# Mutating an antibody Fv against a cyanobacterial DUF4158 protein

The binder covered a partly helical surface of a DUF4158 domain-containing protein from Cyanophyceae, where a positively charged stretch lay beside a hydrophobic patch. All structures and outcomes here were computed, so experiments might show different effects on binding.

Target sequence: MVKPPQSTEELVENWTLVPQELERVLRKVGAGQIGFAILLKYFQMMARFPDSNTEIPETVIIYIASQLKSDPSLYSQYNCYCRRY

Starting Fv: VH: DVQLQESGPSLVKPSQTLSLTCSVTGDSIRFDDWSWIRKFPGNRLEYMGYVDIRGNTYYNPSLKSRISITRDTSKNQYYLDLNSVTTEDTATYYCANDDGEYWGQGTLVTVSA VL: DIVLTQSPATLSVTPGNSVSLSCRASQSIDTLLHWYQQKSHESPRLLIKAASTRESGIPSRFSGSGSGTDFTLSINSVETEDFGMYFCQQVLSDSRTFGGGTKLEIK

Predicted starting complex, target first:
């Protein structure tokens, strides 16, 4: 369970894409950029992946989108859930 | 200087399982999505599927229950298994990152009795 | 599923002339289309991503345009090294479908 960031410092500390991470994310297209970035940073914090898009606070989505110069509403289109096969 | 290299048998008999390995150097496979693509005689490309950062997979419906894509992040490798092959599976098989930036050289697999 | 139709199947051109290759999608894919070149005995090479973004190291004579269902790869002043196969790929859906390809050959 991810708590909403309590401060700007917490948001920046946990959700800033460093240059190598940004390079990886920018290889993706469309909603995949925001989606991949969130998965990458979430895993660094939690050592697991989120169960749903609603687990991610809106302030985080906006911050990630701003770093990508992207529309945060695209995150709702990201849908890559294939848990079993 | 990311490099991908396919390895595995060049000849497989009908009804057997085709198994290929993609070895990746110059980057960790943990932080990207990885795919298999094949090119048939006659220059037609077919996207076979991917494994993503979560370890989740997508498989082309035409390959459905015959295909399995797996990875081993400790060896920096990912794998293709294609079951119950026929001569129609004869193709050059490529591994690639799913964004299309890095490709292996391709390996021709012939399915013949 | 999403079908990509490339035309023409074969395009003959004299070096120095310009050409355009077409890729049409069976439904809107926004700008989520890639273009690849594949020469004989080589792996595919990404040229253009997201309809119009030229990949690093690709000569400026290559450009891409279009959105929705109609996409074009343009090559200004074709050079002898440009002959080979060209493929489009949709990247909207997980199926990542390729077009049937266009062969660019010397006239």
């Amino acid at each position: 369970m991810v708590k909403p960031p309590q401060s700007t410092e917490e948001l920046v500390e946990n959700w800033t894409l460093v240059p190598q991470e940004l390079e990886r994310v920018l290889r993706k297209v469309g909603a995949g950029q925001i989606g991949f970035a969130i998965l990458l940073k979430y895993f660094q914090m939690m050592a697991r992946f989120p169960d749903s898009n609603t687990e991610i606070p809106e302030t985080v989505i906006i911050y990630i989108a701003s770093q990508l110069k992207s529309d945060p509403s695209l995150y709702s289109q990201y849908n890559c859930y294939c848990r079993r096969y | 200087d990311v490099q991908l290299q396919e390895s595995g048998p060049s000849l497989v008999k009908p009804s057997q399982t085709l198994s290929l390995t993609c070895s990746v150097t110059g980057d960790s496979i943990r932080f990207d999505d990885w795919s298999w693509i094949r090119k048939f005689p006659g220059n037609r490309l077919e996207y076979m599927g991917y494994v993503d950062i979560r370890g989740n997979t997508y498989y082309n419906p035409s390959l459905k229950s015959r295909i399995s894509i797996t990875r081993d992040t400790s060896k920096n490798q990912y794998y293709l298994d294609l079951n119950s092959v026929t001569t129609e599976d004869t193709a050059t098989y490529y591994c690639a990152n799913d964004d299309g930036e890095y490709w292996g050289q391709g390996t021709l697999v012939t399915v013949s009795a | 599923d999403i079908v990509l139709t490339q035309s023409p199947a074969t395009l003959s051109v004299t070096p120095g002339n310009s050409v355009s290759l077409s890729c049409r999608a069976s439904q809107s894919i926004d700008t989520l289309l890639h273009w690849y070149q594949q020469k004989s005995h080589e792996s595919p090479r990404l040229l253009i991503k997201a309809a119009s973004t030229r990949e690093s190291g690709i000569p400026s004579r290559f450009s891409g345009s279009g959105s929705g269902t109609d996409f074009t790869l343009s090559i200004n002043s074709v050079e002898t090294e440009d002959f080979g196969m060209y493929f489009c790929q949709q990247v909207l859906s997980d199926s990542r479908t390729f077009g049937g390809g266009t062969k660019l050959e010397i006239k």

Binder residues are marked HC (heavy chain) or LC (light chain), and unmarked residues belong to the target. Numbering is sequential along each chain.

At the start, acidic HC side chains paired with Arg24, Arg27 and Lys28, while CDR-H1 and CDR-H2 lay against Phe36, Leu39, Leu40, Phe43 and Phe49. LC Leu32 touched Val29.

## 1. HC Glu101Phe

HC Glu101Phe was predicted to strengthen binding over the starting design and became the current lead. This CDR-H3 position gave up its salt bridge to Arg27 but stayed against that side chain, and framework LC Lys49 gained a hydrogen bond to the Leu26 backbone. An aromatic face can suit arginine's flat guanidinium group, which may have outweighed the lost charge pair.

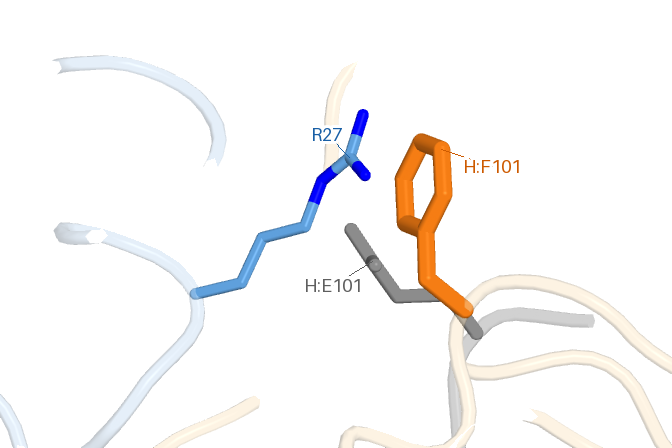
HC Glu101Phe beside Arg27, with the old side chain gray, the new one orange and target residues blue. Throughout, dashed lines are the polar contacts of just the one model drawn; the description keeps to bonds found in a majority of the models.

## 2. HC Phe31Tyr

With HC Phe31Tyr, predicted binding was essentially unchanged, and the current lead stayed. The CDR-H1 ring kept its Leu40 contact and the backbone hydrogen bond to Arg24, but leaned on Arg24 instead of Phe43. HC Asp33 lost its Lys28 salt bridge, and HC Ile53 left Leu39.

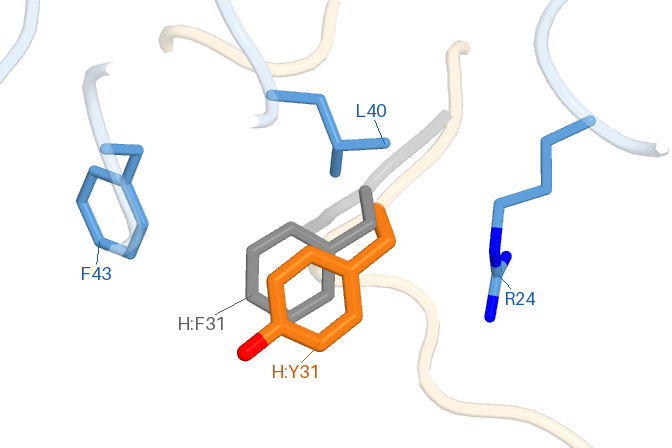
HC Phe31Tyr with Arg24, Leu40 and Phe43.

## 3. HC Asp33His + HC Asp99Tyr

The model made HC Asp33His + HC Asp99Tyr far less likely to bind, and the pair was dropped. Both aspartates, in CDR-H1 and CDR-H3 respectively, had formed salt bridges with Lys28. The mutant could not be placed reliably, so lost charge and added bulk are only plausible causes.

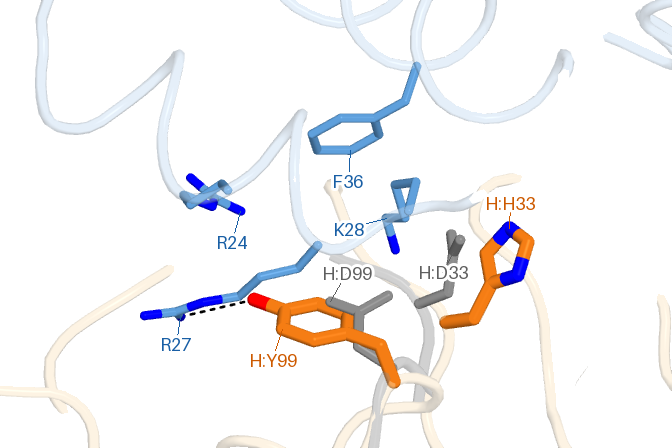
HC Asp33His + HC Asp99Tyr with Arg24, Arg27, Lys28 and Phe36.

## 4. HC Asp27Phe + HC Phe101Thr

HC Asp27Phe + HC Phe101Thr was predicted to weaken binding and was not kept. In CDR-H1, a salt bridge to Arg24 became simple packing, while the smaller threonine still touched Arg27. Either the missing charge or the missing ring could have been responsible.

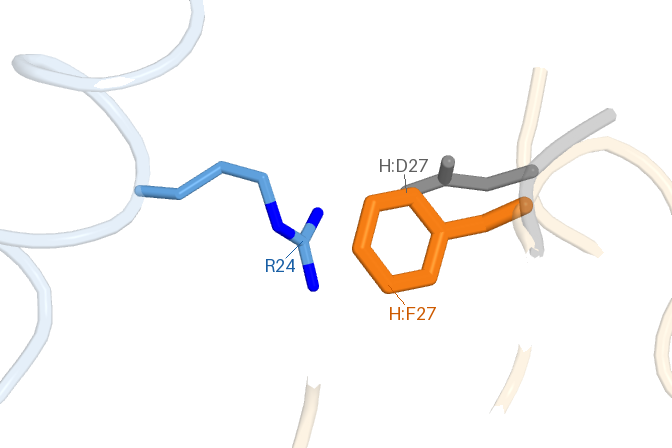
HC Asp27Phe beside Arg24.

## 5. HC Ile29Val + HC Phe31Tyr

Together, HC Ile29Val + HC Phe31Tyr were predicted to stabilize the complex, and both entered the current lead. HC Tyr31 reproduced the phenylalanine's contacts with Leu40, Phe43 and Arg24. Neither residue at HC position 29 touched the target steadily. Since tyrosine alone had been neutral, valine may have helped by adjusting CDR-H1, though the contacts do not show how.

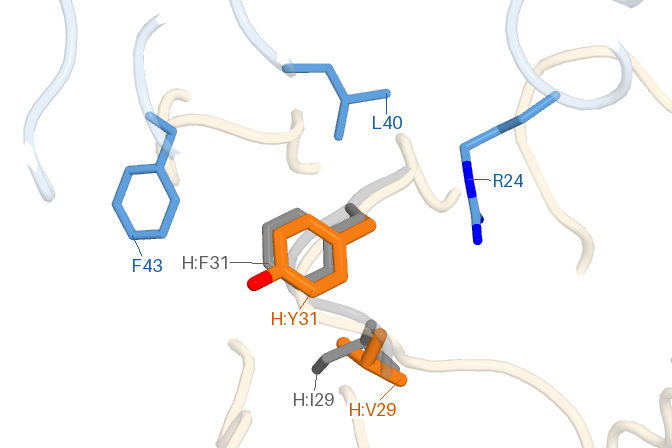
HC Ile29Val + HC Phe31Tyr with Arg24, Leu40 and Phe43.

## 6. HC Tyr31Ser + LC Asp94Asn

Predicted binding weakened with HC Tyr31Ser + LC Asp94Asn, so neither was retained. Serine preserved the backbone hydrogen bond to Arg24 but no longer reached Leu40 or Phe43. LC position 94, in CDR-L3, had no lasting target contact either way, making the lost ring the likelier, though untested, cause.

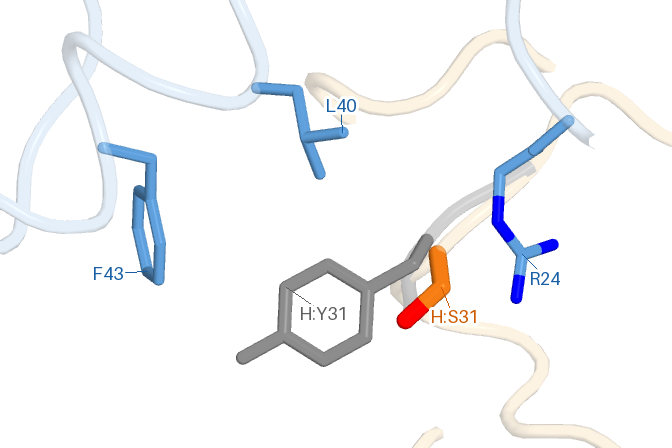
HC Tyr31Ser with Arg24, Leu40 and Phe43.

## 7. HC Asp27Leu

HC Asp27Leu was less likely to bind, by the model, and was set aside. Leucine rested against Arg24 but could not replace the salt bridge. As with phenylalanine earlier, nonpolar contact seemed a poor substitute for charge here.

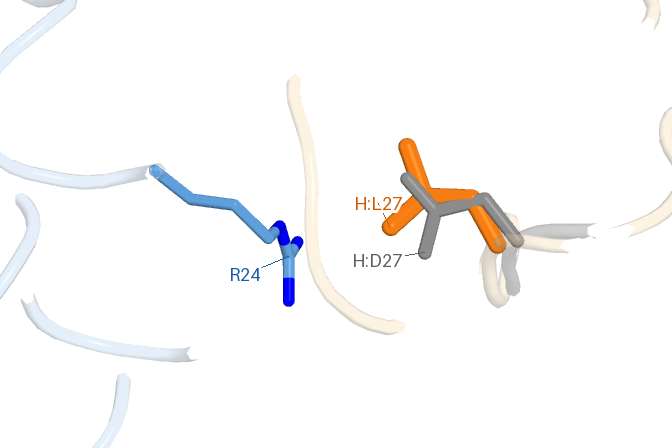
HC Asp27Leu beside Arg24.

## 8. HC Asn97Tyr

HC Asn97Tyr was predicted to strengthen binding and joined the current lead. The CDR-H3 asparagine had made no steady target contact, whereas tyrosine lay against Arg27. HC Asp32 and HC Asp99 both gained salt bridges to Arg27, and HC Asp32 also settled against Arg24.

In exchange, HC Asp33 lost its Lys28 salt bridge, and the hydrogen bonds from HC Tyr102 to Arg27 and from the HC Tyr31 backbone to Arg24 disappeared. The new ring may have held Arg27 within reach of the aspartates.

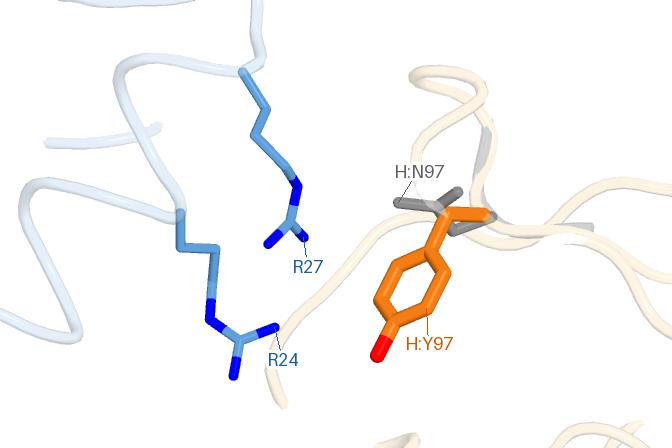
HC Asn97Tyr with Arg24 and Arg27.

## 9. HC Arg54Lys

HC Arg54Lys made no appreciable difference to predicted binding and was not adopted. Lysine covered Leu39 and Phe49 from CDR-H2 as arginine had, suggesting that the guanidinium group was dispensable.

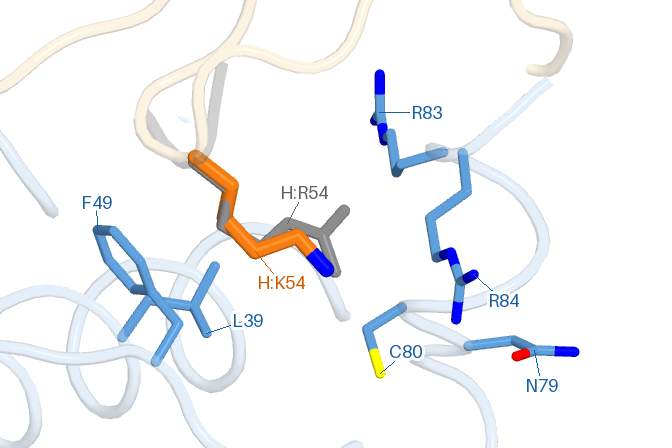
HC Arg54Lys with Leu39, Phe49 and nearby residues including Asn79 and Arg83.

## 10. HC Asp32Ser + HC Asn56Ser

HC Asp32Ser + HC Asn56Ser was predicted to destabilize the complex greatly and was discarded. In CDR-H1, HC Asp32 had paired with Arg24, Arg27 and Lys28, but serine offered only a hydrogen bond to Arg24. HC Asp99 also lost Arg27, while HC Asp33 swapped Phe36 for Lys28. HC position 56 in CDR-H2 made no steady target contact, so the disrupted charge network was the more probable cause.

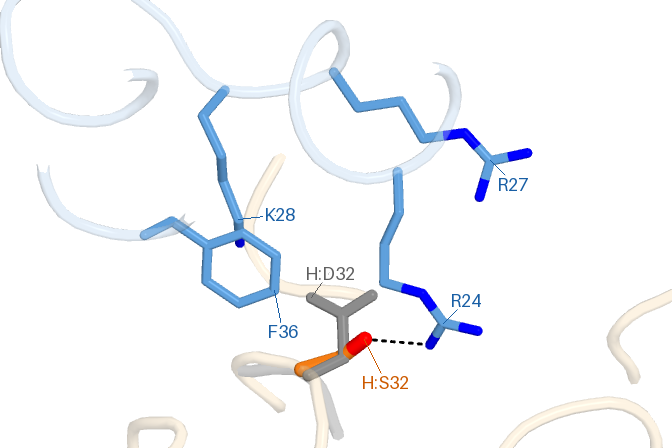
HC Asp32Ser with Arg24, Arg27, Lys28 and Phe36.

## 11. HC Arg54Pro + HC Tyr97Arg

The model predicted much weaker binding for HC Arg54Pro + HC Tyr97Arg, leaving the current lead in place. HC Arg97 put positive charge close to Arg24 and Arg27, and HC Asp32 lost its Arg27 salt bridge. Proline still touched Leu39 and Phe49, though HC Ile53 slipped off Leu39. Repulsion probably contributed, but proline may also have strained CDR-H2.

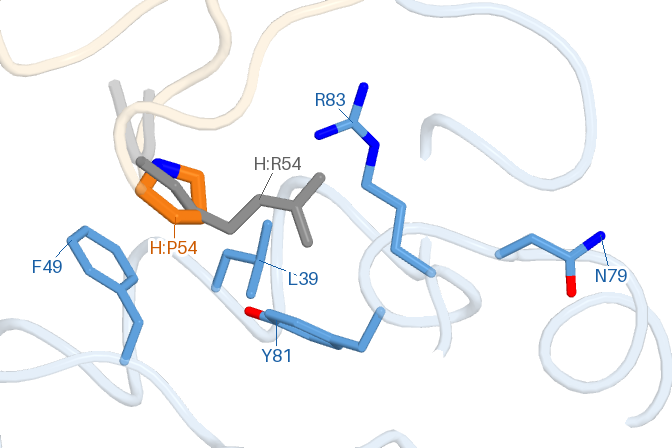
HC Arg54Pro with Leu39, Phe49, Asn79, Tyr81 and Arg83.

## 12. HC Asp33Glu + LC Leu32Ile

HC Asp33Glu + LC Leu32Ile was far less likely to bind, according to the model, and went no further. The original residues had touched Phe36 and, from CDR-L1, Val29, respectively. No dependable bound arrangement emerged, so contacts cannot explain the result. Both mutations conserved chemistry, hinting that shape mattered at one site or both.

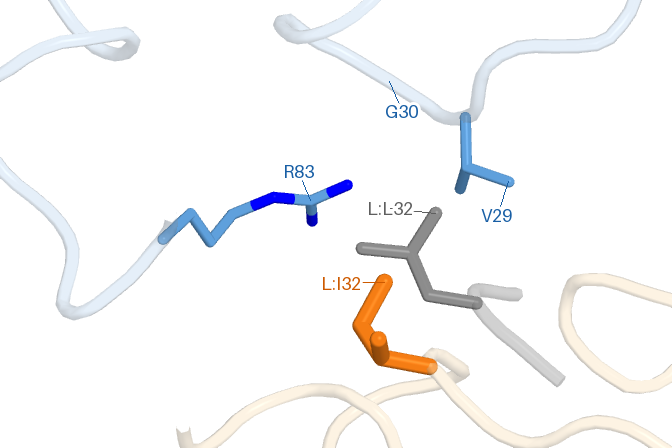
LC Leu32Ile with Val29, Gly30 and Arg83.

## 13. HC Asp99Glu

On its own, HC Asp99Glu was predicted to weaken binding sharply and was rejected. Aspartate had nestled against Arg27 and Lys28, forming salt bridges with both, whereas glutamate only grazed Arg27. HC Asp32 also lost its Arg27 bridge, and new contacts, including a hydrogen bond from HC Tyr97 to Arg27, did not compensate. With charge unchanged, the extra methylene presumably misplaced the carboxylate.

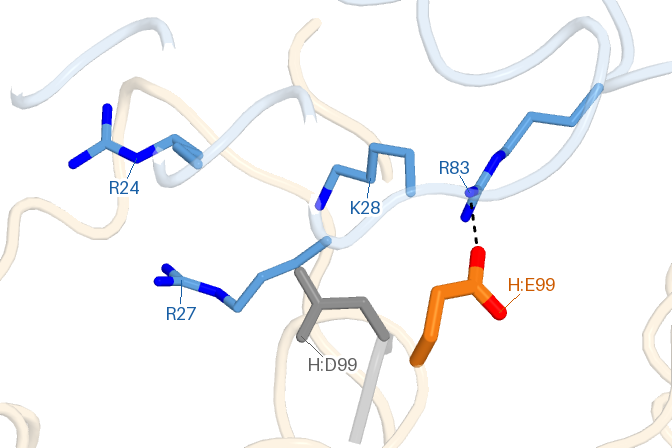
HC Asp99Glu with Arg24, Arg27, Lys28 and Arg83.

## 14. HC Asp27Leu

Repeated on the lead that now carried HC Tyr97, HC Asp27Leu brought a large predicted loss of stability and was again dropped. Leucine hardly reached Arg24, the aspartate's salt-bridge partner. HC Asp32 lost its packing against Arg24 and its Arg27 bridge, though HC Asp33 regained Lys28. HC Asp27 may therefore have helped organize the neighboring charge pairs.

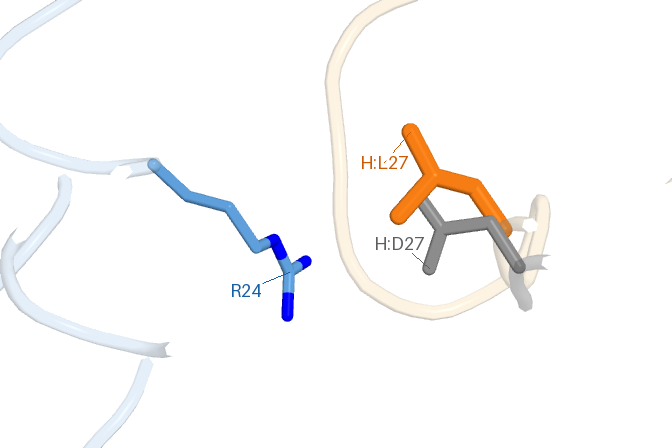
HC Asp27Leu next to Arg24.

## 15. HC Asp32Asn + HC Asp33Thr

By the model, HC Asp32Asn + HC Asp33Thr was much less likely to bind, and the current lead stood. The aspartates had engaged the basic cluster and Phe36, respectively. The mutant's placement was too uncertain to read contacts from, but neutralizing both plausibly weakened attraction to this positive surface.

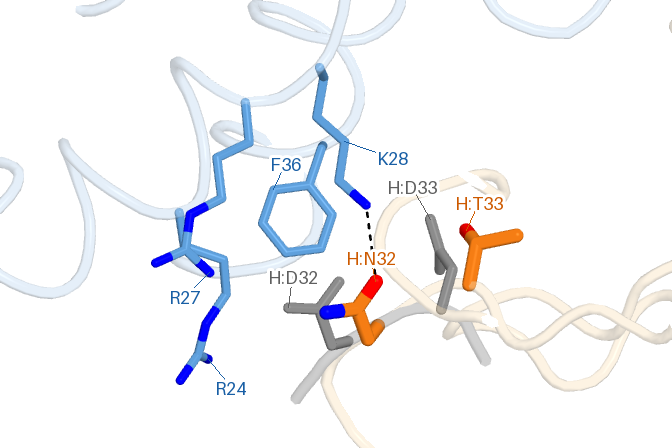
HC Asp32Asn + HC Asp33Thr with Arg24, Arg27, Lys28 and Phe36.

## 16. HC Asp33Leu + HC Phe101Val

HC Asp33Leu + HC Phe101Val was predicted to destabilize the complex substantially and was not carried forward. Leucine still touched Phe36 and valine still touched Arg27, while HC Asp99 no longer packed against Lys28. These modest shifts do not fully explain the drop, and the lost charge and lost ring could not be separated.

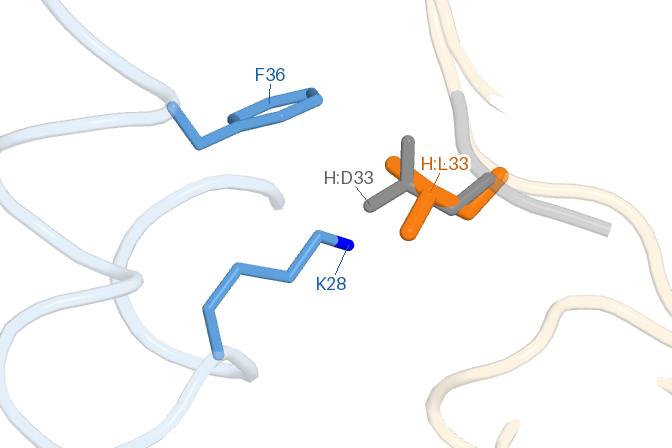
HC Asp33Leu with Lys28 and Phe36.

## The final design and what the target favors

The best design came from mutant 8 and carried HC Ile29Val + HC Phe31Tyr + HC Asn97Tyr + HC Glu101Phe. Its interface was modelled confidently, and it was predicted to be far more likely to bind than the starting Fv.

Final Fv: VH: DVQLQESGPSLVKPSQTLSLTCSVTGDSVRYDDWSWIRKFPGNRLEYMGYVDIRGNTYYNPSLKSRISITRDTSKNQYYLDLNSVTTEDTATYYCAYDDGFYWGQGTLVTVSA VL: DIVLTQSPATLSVTPGNSVSLSCRASQSIDTLLHWYQQKSHESPRLLIKAASTRESGIPSRFSGSGSGTDFTLSINSVETEDFGMYFCQQVLSDSRTFGGGTKLEIK

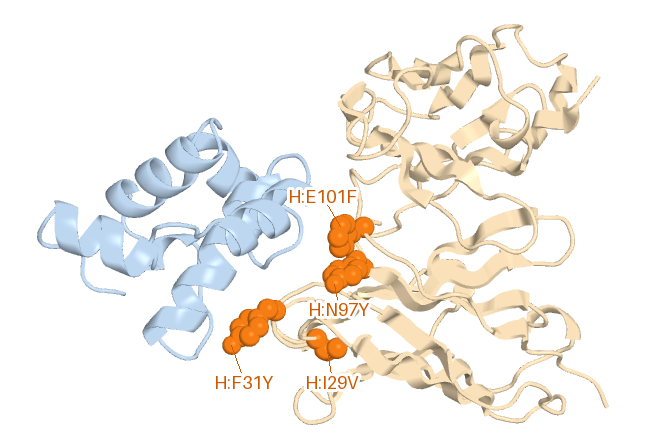
The final complex, with the target pale blue, the binder pale orange and the mutated side chains as orange spheres.

The predictions favor precisely placed carboxylates around the basic cluster: HC Asp27 for Arg24, HC Asp99 for Arg27 and Lys28, and HC Asp32 for all three. They also favor aromatic rings against Arg27, supplied by HC Tyr97 and HC Phe101.

On the hydrophobic patch, they support a ring at HC position 31 against Leu40 and Phe43, with tyrosine doing best alongside HC Val29. HC Ile53 covered much of this patch but was never varied, and either arginine or lysine served at HC position 54.

They argue against neutralizing HC Asp27 or HC Asp32, lengthening HC Asp99, shrinking the rings, or adding positive charge beside Arg24 and Arg27. HC Asp33 also looks safest left alone, although it was only ever changed together with another residue.